Student: The target is an RNA recognition motif from Candidatus Kentron sp. SD: MKKLRVTGFPPIVSKDEIIRVFGNYGTIKEVKKAFGAGIAYVYMTYDYQASKAVKELNGTKILLINFPSFKSSGGTFYFFLYTPSRTME

The starting antibody Fv, numbered sequentially along each chain, is: VH: EVQLVESGGGLIQPGGSLRLSCSASEFTFSDAYMTWVRQAPGKGLEWVSIISKEGLTVYADSVKGRFSISRDDSRNTLYLQMNSLRAEDTAVYYCARLEYQDEGGYFTHTIVIWGQGTMVTVSS VL: QSALTQPPSASGSPGQSVTISCTGTRSNIGDSDYLSWYQQHPGKAPKLIISEVSKRPSGVPARFSGSKSGNRASLTVSGLQTEDEADYYCSSIDESRDEMVFGTGTKVTVL

The two are predicted to dock like this:
């Protein structure tokens, strides 16, 4: 199981929308999303799935119109992903 | 000591506008998440809006589209612009500081300091 | 905006214990780690008493304790004192709605 720290998204992007996006790269064990902060942790079942998500999503431009939470005209944001250290923080 | 002081409350007619200010002291305002919470007379607490240290905002559905939260870090001041006011917006408005922590996916969102409040009355 | 359900009042004599319930849903209490309790004396601003379900901030007396089981949280005031007479509000984040929510409030009376 691999944990990804995900930032860069507007806080209104829902937990379910994050699950949908990362589900394209593998099995999601859990998502923990901060309130009002644009930060989430995505727990993927296998390390290679998390590596694939990082390779394909990190720093990639994302259109807000593809997210049901945004009903207004266009806009973009970026997911920034990294693997937190294994040492206790 | 007193760390948050609200001002700008008063009596206003329905449809009017008010801007609330909250002056912060005794902490690093630019590092803080800030929120507005209101309390109608004789009623409970109701969350209004939050602004992150980066300026990201979220609003309660009851005020979305009518209220705007903002911050000026150079003046250590939080604002709430209230437009299209209604009778149900009558309340004491509290400025408050949120403590936000991230322990690797364990989040804390706790109001640690409250201002004394400013009264907004919306009446004909 | 949803509210967490609290009893409207609770009372006890000095030295007794009072427990206040805060009932919600899976999305705002059961699955949430964000539960806090606030004390509000008449005419005053609220004050933080408990954070993270059971954590007491510095300066809050040890007679205040918090717990959670399922979709219910509890604040217990043991060794009740006259200054504990106040309104008490629970608060959490509703993860399904991405909103901060407060309880309906409980007035504690010291007899």
């Amino acid at each position: 199981m691999k944990k990804l720290r995900v930032t860069g998204f507007p806080p209104i992007v829902s937990k379910d929308e994050i699950i949908r996006v990362f589900g394209n790269y593998g099995t999601i064990k859990e998502v923990k999303k901060a309130f009002g902060a644009g930060i989430a942790y995505v727990y993927m079942t296998y390390d290679y799935q998390a590596s694939k998500a990082v390779k394909e999503l990190n720093g990639t431009k994302i259109l807000l119109i593809n997210f049901p939470s945004f009903k207004s005209s266009g806009g973009t944001f970026y997911f920034f992903l990294y693997t937190p250290s294994r040492t206790m923080e | 000591e007193v760390q948050l002081v609200e001002s700008g409350g008063g009596l206003i007619q329905p449809g009017g506008s008010l801007r609330l200010s909250c002056s912060a002291s005794e902490f690093t305002f630019s590092d803080a998440y800030m929120t507005w919470v209101r309390q109608a007379p004789g009623k409970g607490l109701e969350w209004v809006s939050i602004i992150s240290k980066e300026g990201l905002t979220v609003y309660a559905d009851s005020v979305k589209g009518r209220f705007s939260i903002s911050r000026d870090d150079s003046r250590n001041t939080l604002y709430l612009q209230m437009n299209s006011l209604r009778a149900e917006d009558t309340a004491v408005y509290y400025c408050a500081r949120l403590e936000y922590q991230d322990e690797g996916g364990y989040f804390t969102h706790t109001i640690v300091i409250w201002g004394q409040g400013t009264m907004v009355t919306v009446s004909s | 905006q949803s509210a967490l359900t609290q009893p409207p009042s609770a009372s006890g004599s000095p030295g007794q214990s009072v427990t206040i319930s805060c009932t919600g849903t899976r999305s705002n209490i059961g699955d949430s780690d964000y539960l806090s309790w606030y004390q509000q004396h008449p005419g005053k601003a609220p004050k933080l008493i408990i954070s993270e379900v059971s954590k007491r901030p510095s300066g809050v007396p040890a007679r205040f304790s918090g717990s959670k089981s399922g979709n219910r949280a509890s604040l217990t005031v043991s060794g009740l004192q006259t200054e504990d007479e106040a309104d008490y509000y629970c608060s959490s984040i509703d993860e399904s709605r991405d909103e901060m929510v407060f309880g309906t409030g409980t007035k504690v009376t010291v007899l």

Tutor: All structures and outcomes here are computed predictions, untested by experiment.

Student: Is predicted binding lost with heavy-chain V112D?

Tutor: Yes, it declines sharply. V112 in CDR-H3 has no steady contact with the target, yet the mutant cannot be placed reliably, so contacts don't explain the result. Putting a charge where a hydrophobic side chain sits may disturb the base of the loop. The starting design remains the parent.

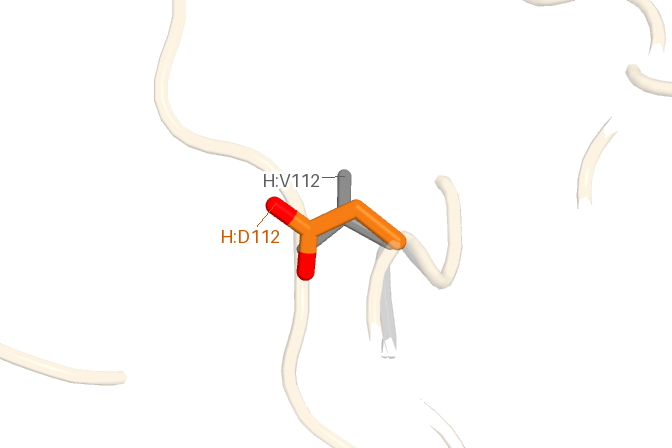
Heavy-chain V112D overlaid on the parent's pose, with the old side chain gray and the new one orange; target residues, blue in close-ups, are too distant to appear here. The close-ups each come from a single predicted structure, whose polar contacts are dashed; only those that persist from model to model count as bonds in the text.

Student: Would the antibody bind better or worse after heavy-chain G104L?

Tutor: Far worse, by prediction. G104 in CDR-H3 hydrogen-bonds through its backbone to target K3, and with leucine no dependable complex emerges. Glycine allows backbone shapes that other residues resist, so leucine may distort the loop or crowd its neighbors.

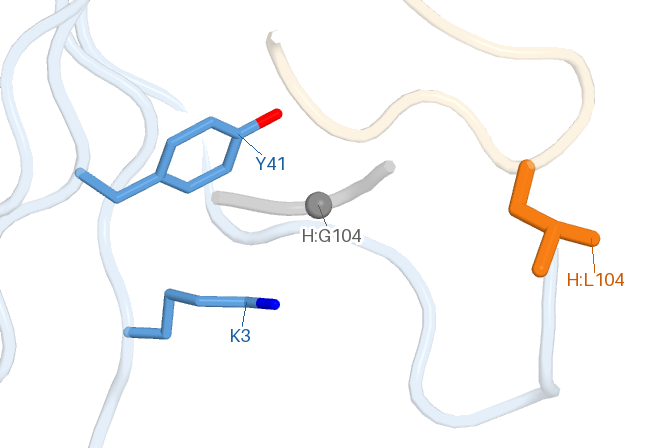
Heavy-chain G104L overlaid on the parent's pose, with target K3 and Y41.

Student: Pick the word for binding with heavy-chain I50M and D102N together: stronger or weaker?

Tutor: Much weaker in the model. In the parent, I50 in CDR-H2 rests against target F35, while D102 in CDR-H3 forms a salt bridge with target R5 and both touches and hydrogen-bonds to target Y41. The mutant's position is uncertain. Asparagine removes the charge that complements arginine, and methionine changes the hydrophobic shape, but neither swap can be blamed separately.

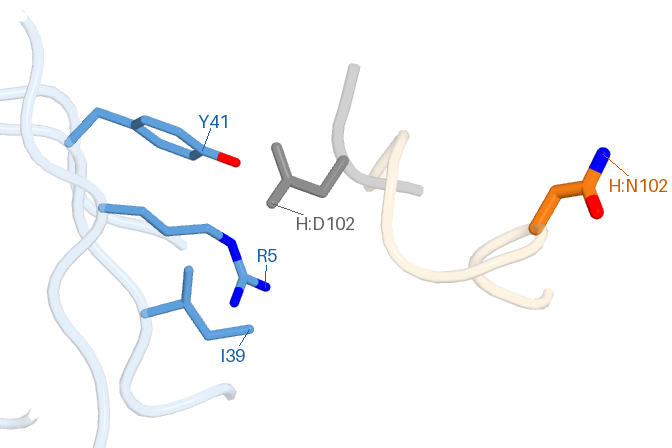
Heavy-chain D102N overlaid on the parent's pose, with target R5, I39 and Y41.

Student: Is binding lost with heavy-chain Y100T?

Tutor: Yes, it is predicted to decline. Y100 in CDR-H3 lies against target A34 and A37, whereas the threonine mutant has no clear docking arrangement. A broad ring can cover small alanine side chains, and threonine is probably too short to do the same.

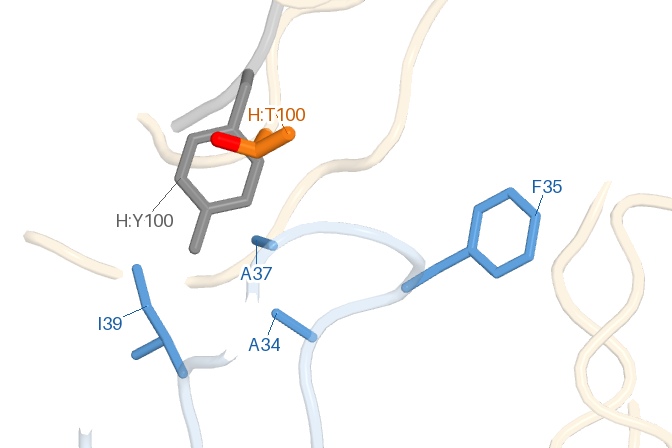
Heavy-chain Y100T, with target A34, F35, A37 and I39.

Student: Would binding be better or worse after heavy-chain S52Q?

Tutor: Worse, the prediction says. S52 in CDR-H2 only grazes target G36, and the mutant's contacts cannot be read with confidence. There may be too little room beside that target loop for the longer glutamine.

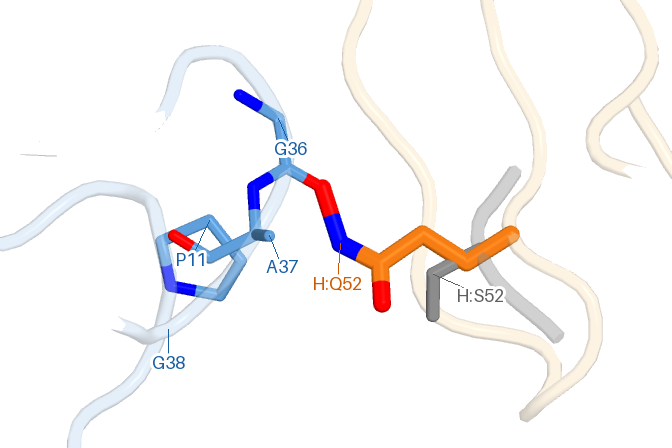
Heavy-chain S52Q, with target P11, G36, A37 and G38.

Student: And heavy-chain S52G: stronger or weaker?

Tutor: Weaker, as modelled. Serine's faint contact with target G36 again gives way to an uncertain complex. Crowding cannot explain this one, since glycine is smaller. Taken together, the swaps suggest that serine's compact polar side chain helps shape CDR-H2, though the contacts don't establish that.

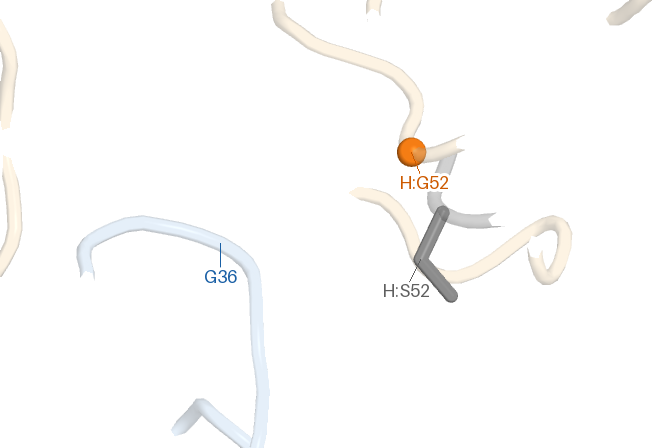
Heavy-chain S52G, with target G36.

Student: Is binding lost with heavy-chain H109Q?

Tutor: No, a gain is predicted, and this mutant becomes the parent. Like histidine, glutamine at this CDR-H3 position sits against target A34 and F35 and hydrogen-bonds to the F35 backbone. With the same partners, the reason isn't evident. Perhaps the flexible amide makes that bond with better geometry than a rigid ring.

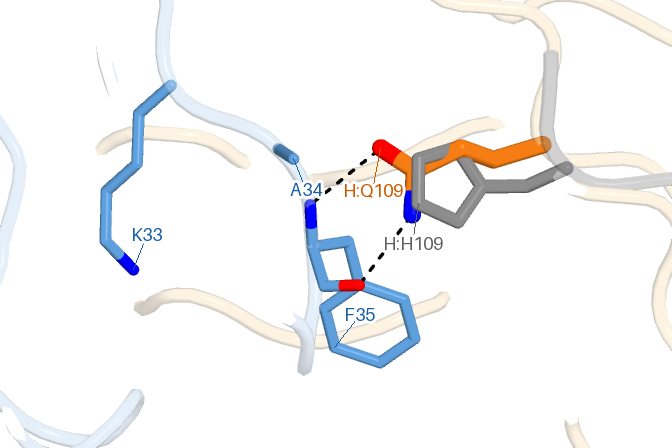
Heavy-chain H109Q, with target K33, A34 and F35.

Student: Would the antibody bind better or worse after heavy-chain L56I?

Tutor: Worse, according to the model. Either side chain at this CDR-H2 position meets target P11, and light-chain D98 even adds contact with target F35, so the contacts leave the decline unexplained. Isoleucine branches closer to the backbone, which may fit less comfortably despite its similar size.

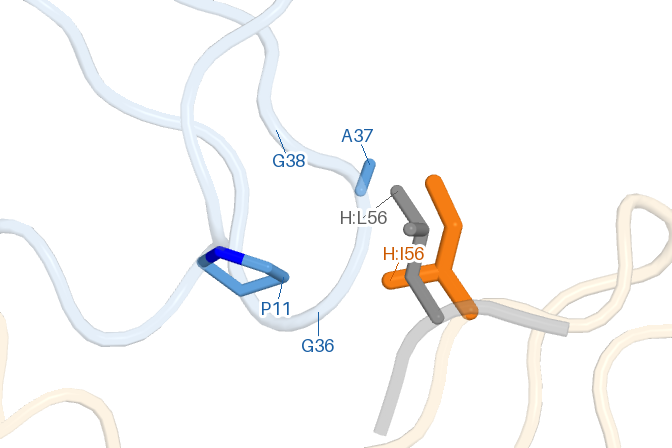
Heavy-chain L56I, with target P11, G36, A37 and G38.

Student: Which word fits binding with heavy-chain T57I: stronger or weaker?

Tutor: Neither; it is predicted to be about equal, so the parent keeps threonine. Both residues merely brush target P11 from CDR-H2. With so little contact, trading a hydroxyl for more hydrocarbon seems to matter little.

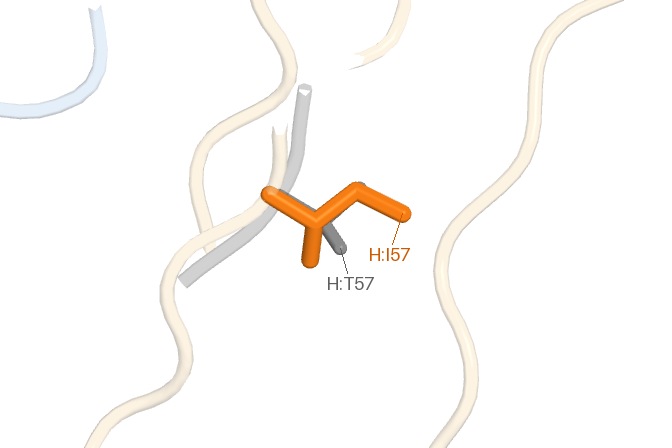
Heavy-chain T57I, with no target residue near enough to draw.

Student: Is binding lost with heavy-chain Y33K?

Tutor: Yes, computed binding declines. Y33 in CDR-H1 leans on target A37. Lysine instead hydrogen-bonds to the backbone of target F35, and light-chain D98 gains a bond to the backbone of target G36. However, heavy-chain Y100 loses target A37, and heavy-chain F107 loses target I39. The new hydrogen bonds apparently don't compensate for the lost nonpolar packing.

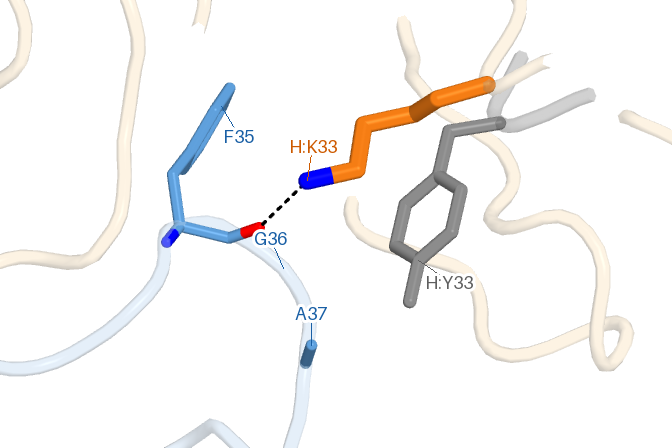
Heavy-chain Y33K, with target F35, G36 and A37.

Student: Would binding be better or worse with heavy-chain T57I and L98F together?

Tutor: Better, by prediction, and both swaps enter the parent. L98 in CDR-H3 has no steady target contact, but phenylalanine there reaches target F35. Position 57 still only skims target P11. Elsewhere, heavy-chain L56 picks up target A37, while heavy-chain F107 and Q109 stop packing against target I39 and F35, respectively.

Because T57I alone changes little on the same parent, L98F is the likely source of the gain, perhaps by enclosing the target's aromatic ring more fully. Cooperation between the swaps remains possible.

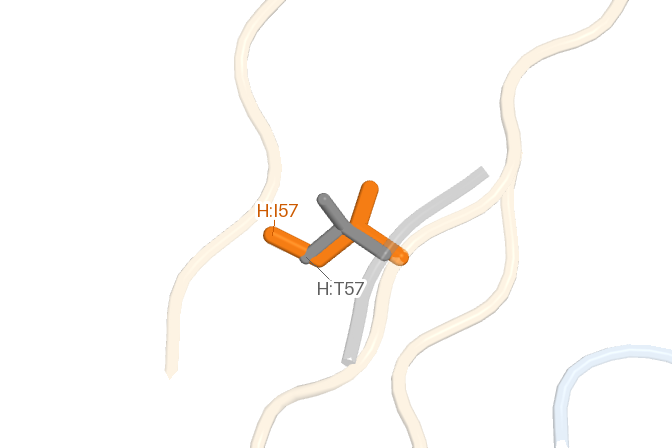
Heavy-chain T57I, with no target residue within drawing range.

Student: Pick the word for heavy-chain D102R combined with light-chain E99N: stronger or weaker?

Tutor: Far weaker is the prediction. Heavy-chain D102 engages target R5 and Y41, light-chain E99 in CDR-L3 hardly reaches target F35, and the mutant has no trustworthy placement. Arginine would put a positive charge beside target R5, making repulsion plausible. Still, both mutants that replace D102 carry another swap, so its importance is an inference.

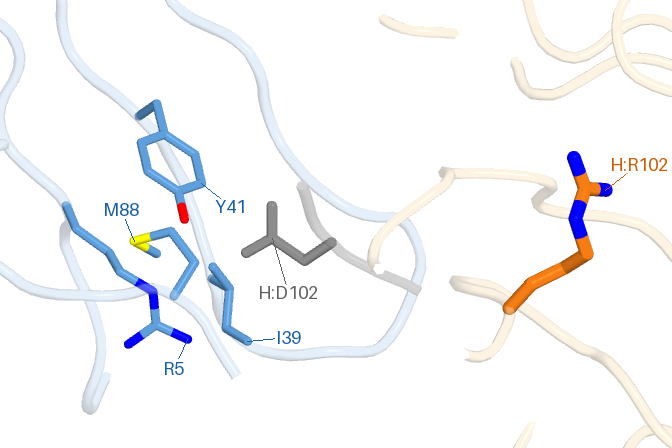
Heavy-chain D102R overlaid on the parent's pose, with target R5, I39, Y41 and M88.

Student: Is binding lost with heavy-chain Y33F?

Tutor: No, predicted binding improves, and the swap is carried forward. Phenylalanine keeps tyrosine's contact with target A37 and lacks only the hydroxyl. Alongside the lysine result, this suggests a preference for a nonpolar ring. A polar group may be costly to pull out of water here, though the contacts themselves show no difference.

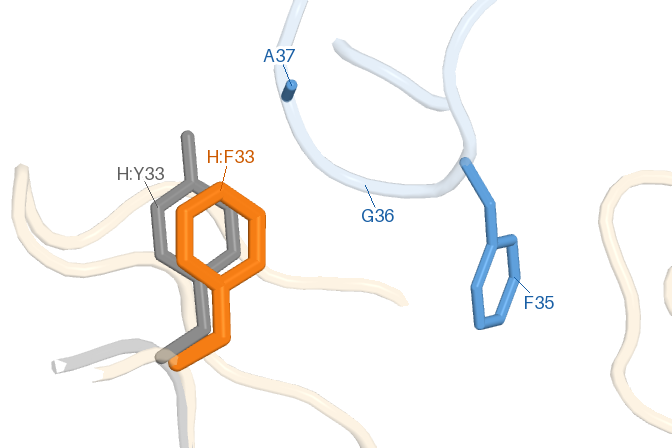
Heavy-chain Y33F, with target F35, G36 and A37.

Student: Would the antibody bind better or worse after heavy-chain L56N?

Tutor: Worse, in the model. Leucine rests against target P11 and A37. Asparagine keeps the proline contact but exchanges packing against A37 for a hydrogen bond to its backbone. Since isoleucine also falls short, this position seems to favor leucine's shape as well as its hydrophobicity.

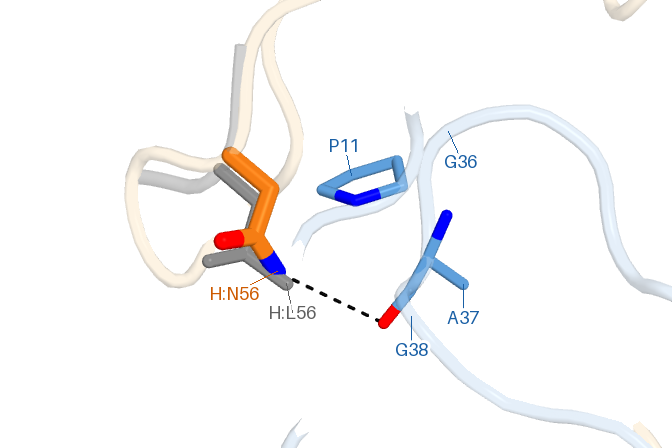
Heavy-chain L56N, with target P11, G36, A37 and G38.

Student: Stronger or weaker for heavy-chain V58L?

Tutor: Stronger, as predicted here, making this mutant the parent. Valine at this CDR-H2 position contacts target P11 and I12, and the longer leucine extends to target F35 and G36 too. Heavy-chain Q109 regains packing against target F35, although heavy-chain L56 loses target A37. Target K32 also gains a hydrogen bond with light-chain Y34 and a salt bridge with light-chain E95. Leucine plausibly bridges the neighboring target loops and settles the wider interface.

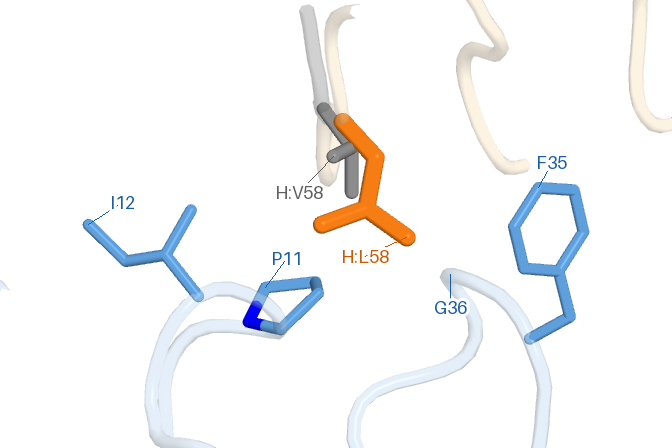
Heavy-chain V58L, with target P11, I12, F35 and G36.

Student: Is binding lost with heavy-chain L58A and F107Y together?

Tutor: Yes, it is expected to fall steeply. In the parent, L58 spans target P11, I12, F35 and G36, while F107 in CDR-H3 nestles against target K32, K33, A34 and Y41. No convincing complex emerges for the mutant. Alanine could leave a gap, and tyrosine's hydroxyl could crowd a snug site, but their effects can't be separated.

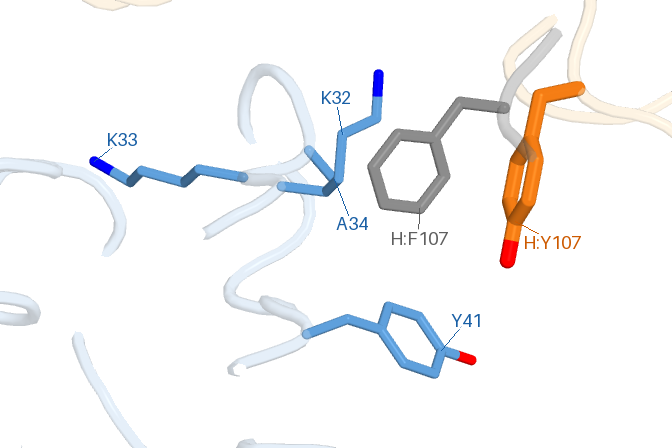
Heavy-chain F107Y overlaid on the parent's pose, with target K32, K33, A34 and Y41.

Student: Which design comes out best overall?

Tutor: The one carrying heavy-chain Y33F, T57I, V58L, L98F and H109Q. It is predicted to bind far better than the start, with a confidently modelled interface. Its sequence is: VH: EVQLVESGGGLIQPGGSLRLSCSASEFTFSDAFMTWVRQAPGKGLEWVSIISKEGLILYADSVKGRFSISRDDSRNTLYLQMNSLRAEDTAVYYCARFEYQDEGGYFTQTIVIWGQGTMVTVSS VL: QSALTQPPSASGSPGQSVTISCTGTRSNIGDSDYLSWYQQHPGKAPKLIISEVSKRPSGVPARFSGSKSGNRASLTVSGLQTEDEADYYCSSIDESRDEMVFGTGTKVTVL

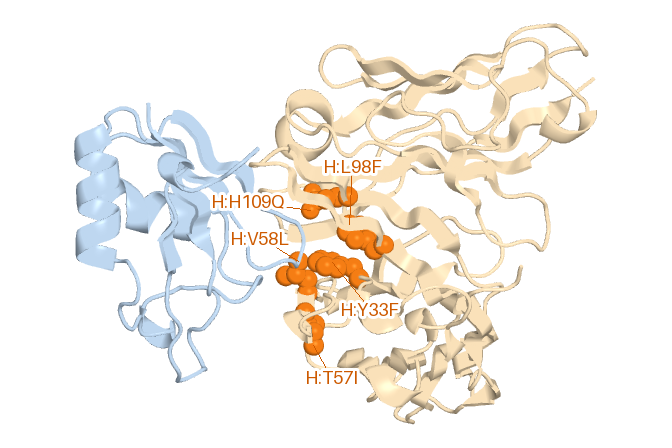
The whole final complex, with the target pale blue, the antibody pale orange and side chains that differ from the start as orange spheres.

Student: What does this target want from a binder?

Tutor: The predictions favor a largely hydrophobic pocket around target F35, built from heavy-chain W47, I50, L58 and F98 with light-chain I93 and M100. Heavy-chain Q109 adds an amide that bonds to the F35 backbone. Nearby, they favor aromatic rings at heavy-chain 33 and 100 against target A37, and leucines at heavy-chain 56 and 58 against target P11. Heavy-chain F107 supplies another ring between target Y41 and the stretch from K32 to A34.

Around that core, the favored design meets positive charges with acidic side chains. Heavy-chain D102 pairs with target R5, light-chain E95 with target K15 and K32, and light-chain D98 with target K33, though no single swap isolates these pairings.

The predictions argue against trading nonpolar packing for hydrogen bonds at heavy-chain 33 or 56, shrinking heavy-chain Y100 and, less certainly, removing the charge of heavy-chain D102. They also favor keeping heavy-chain S52, G104 and V112, which may support the binding loops despite making little or no side-chain contact with the target.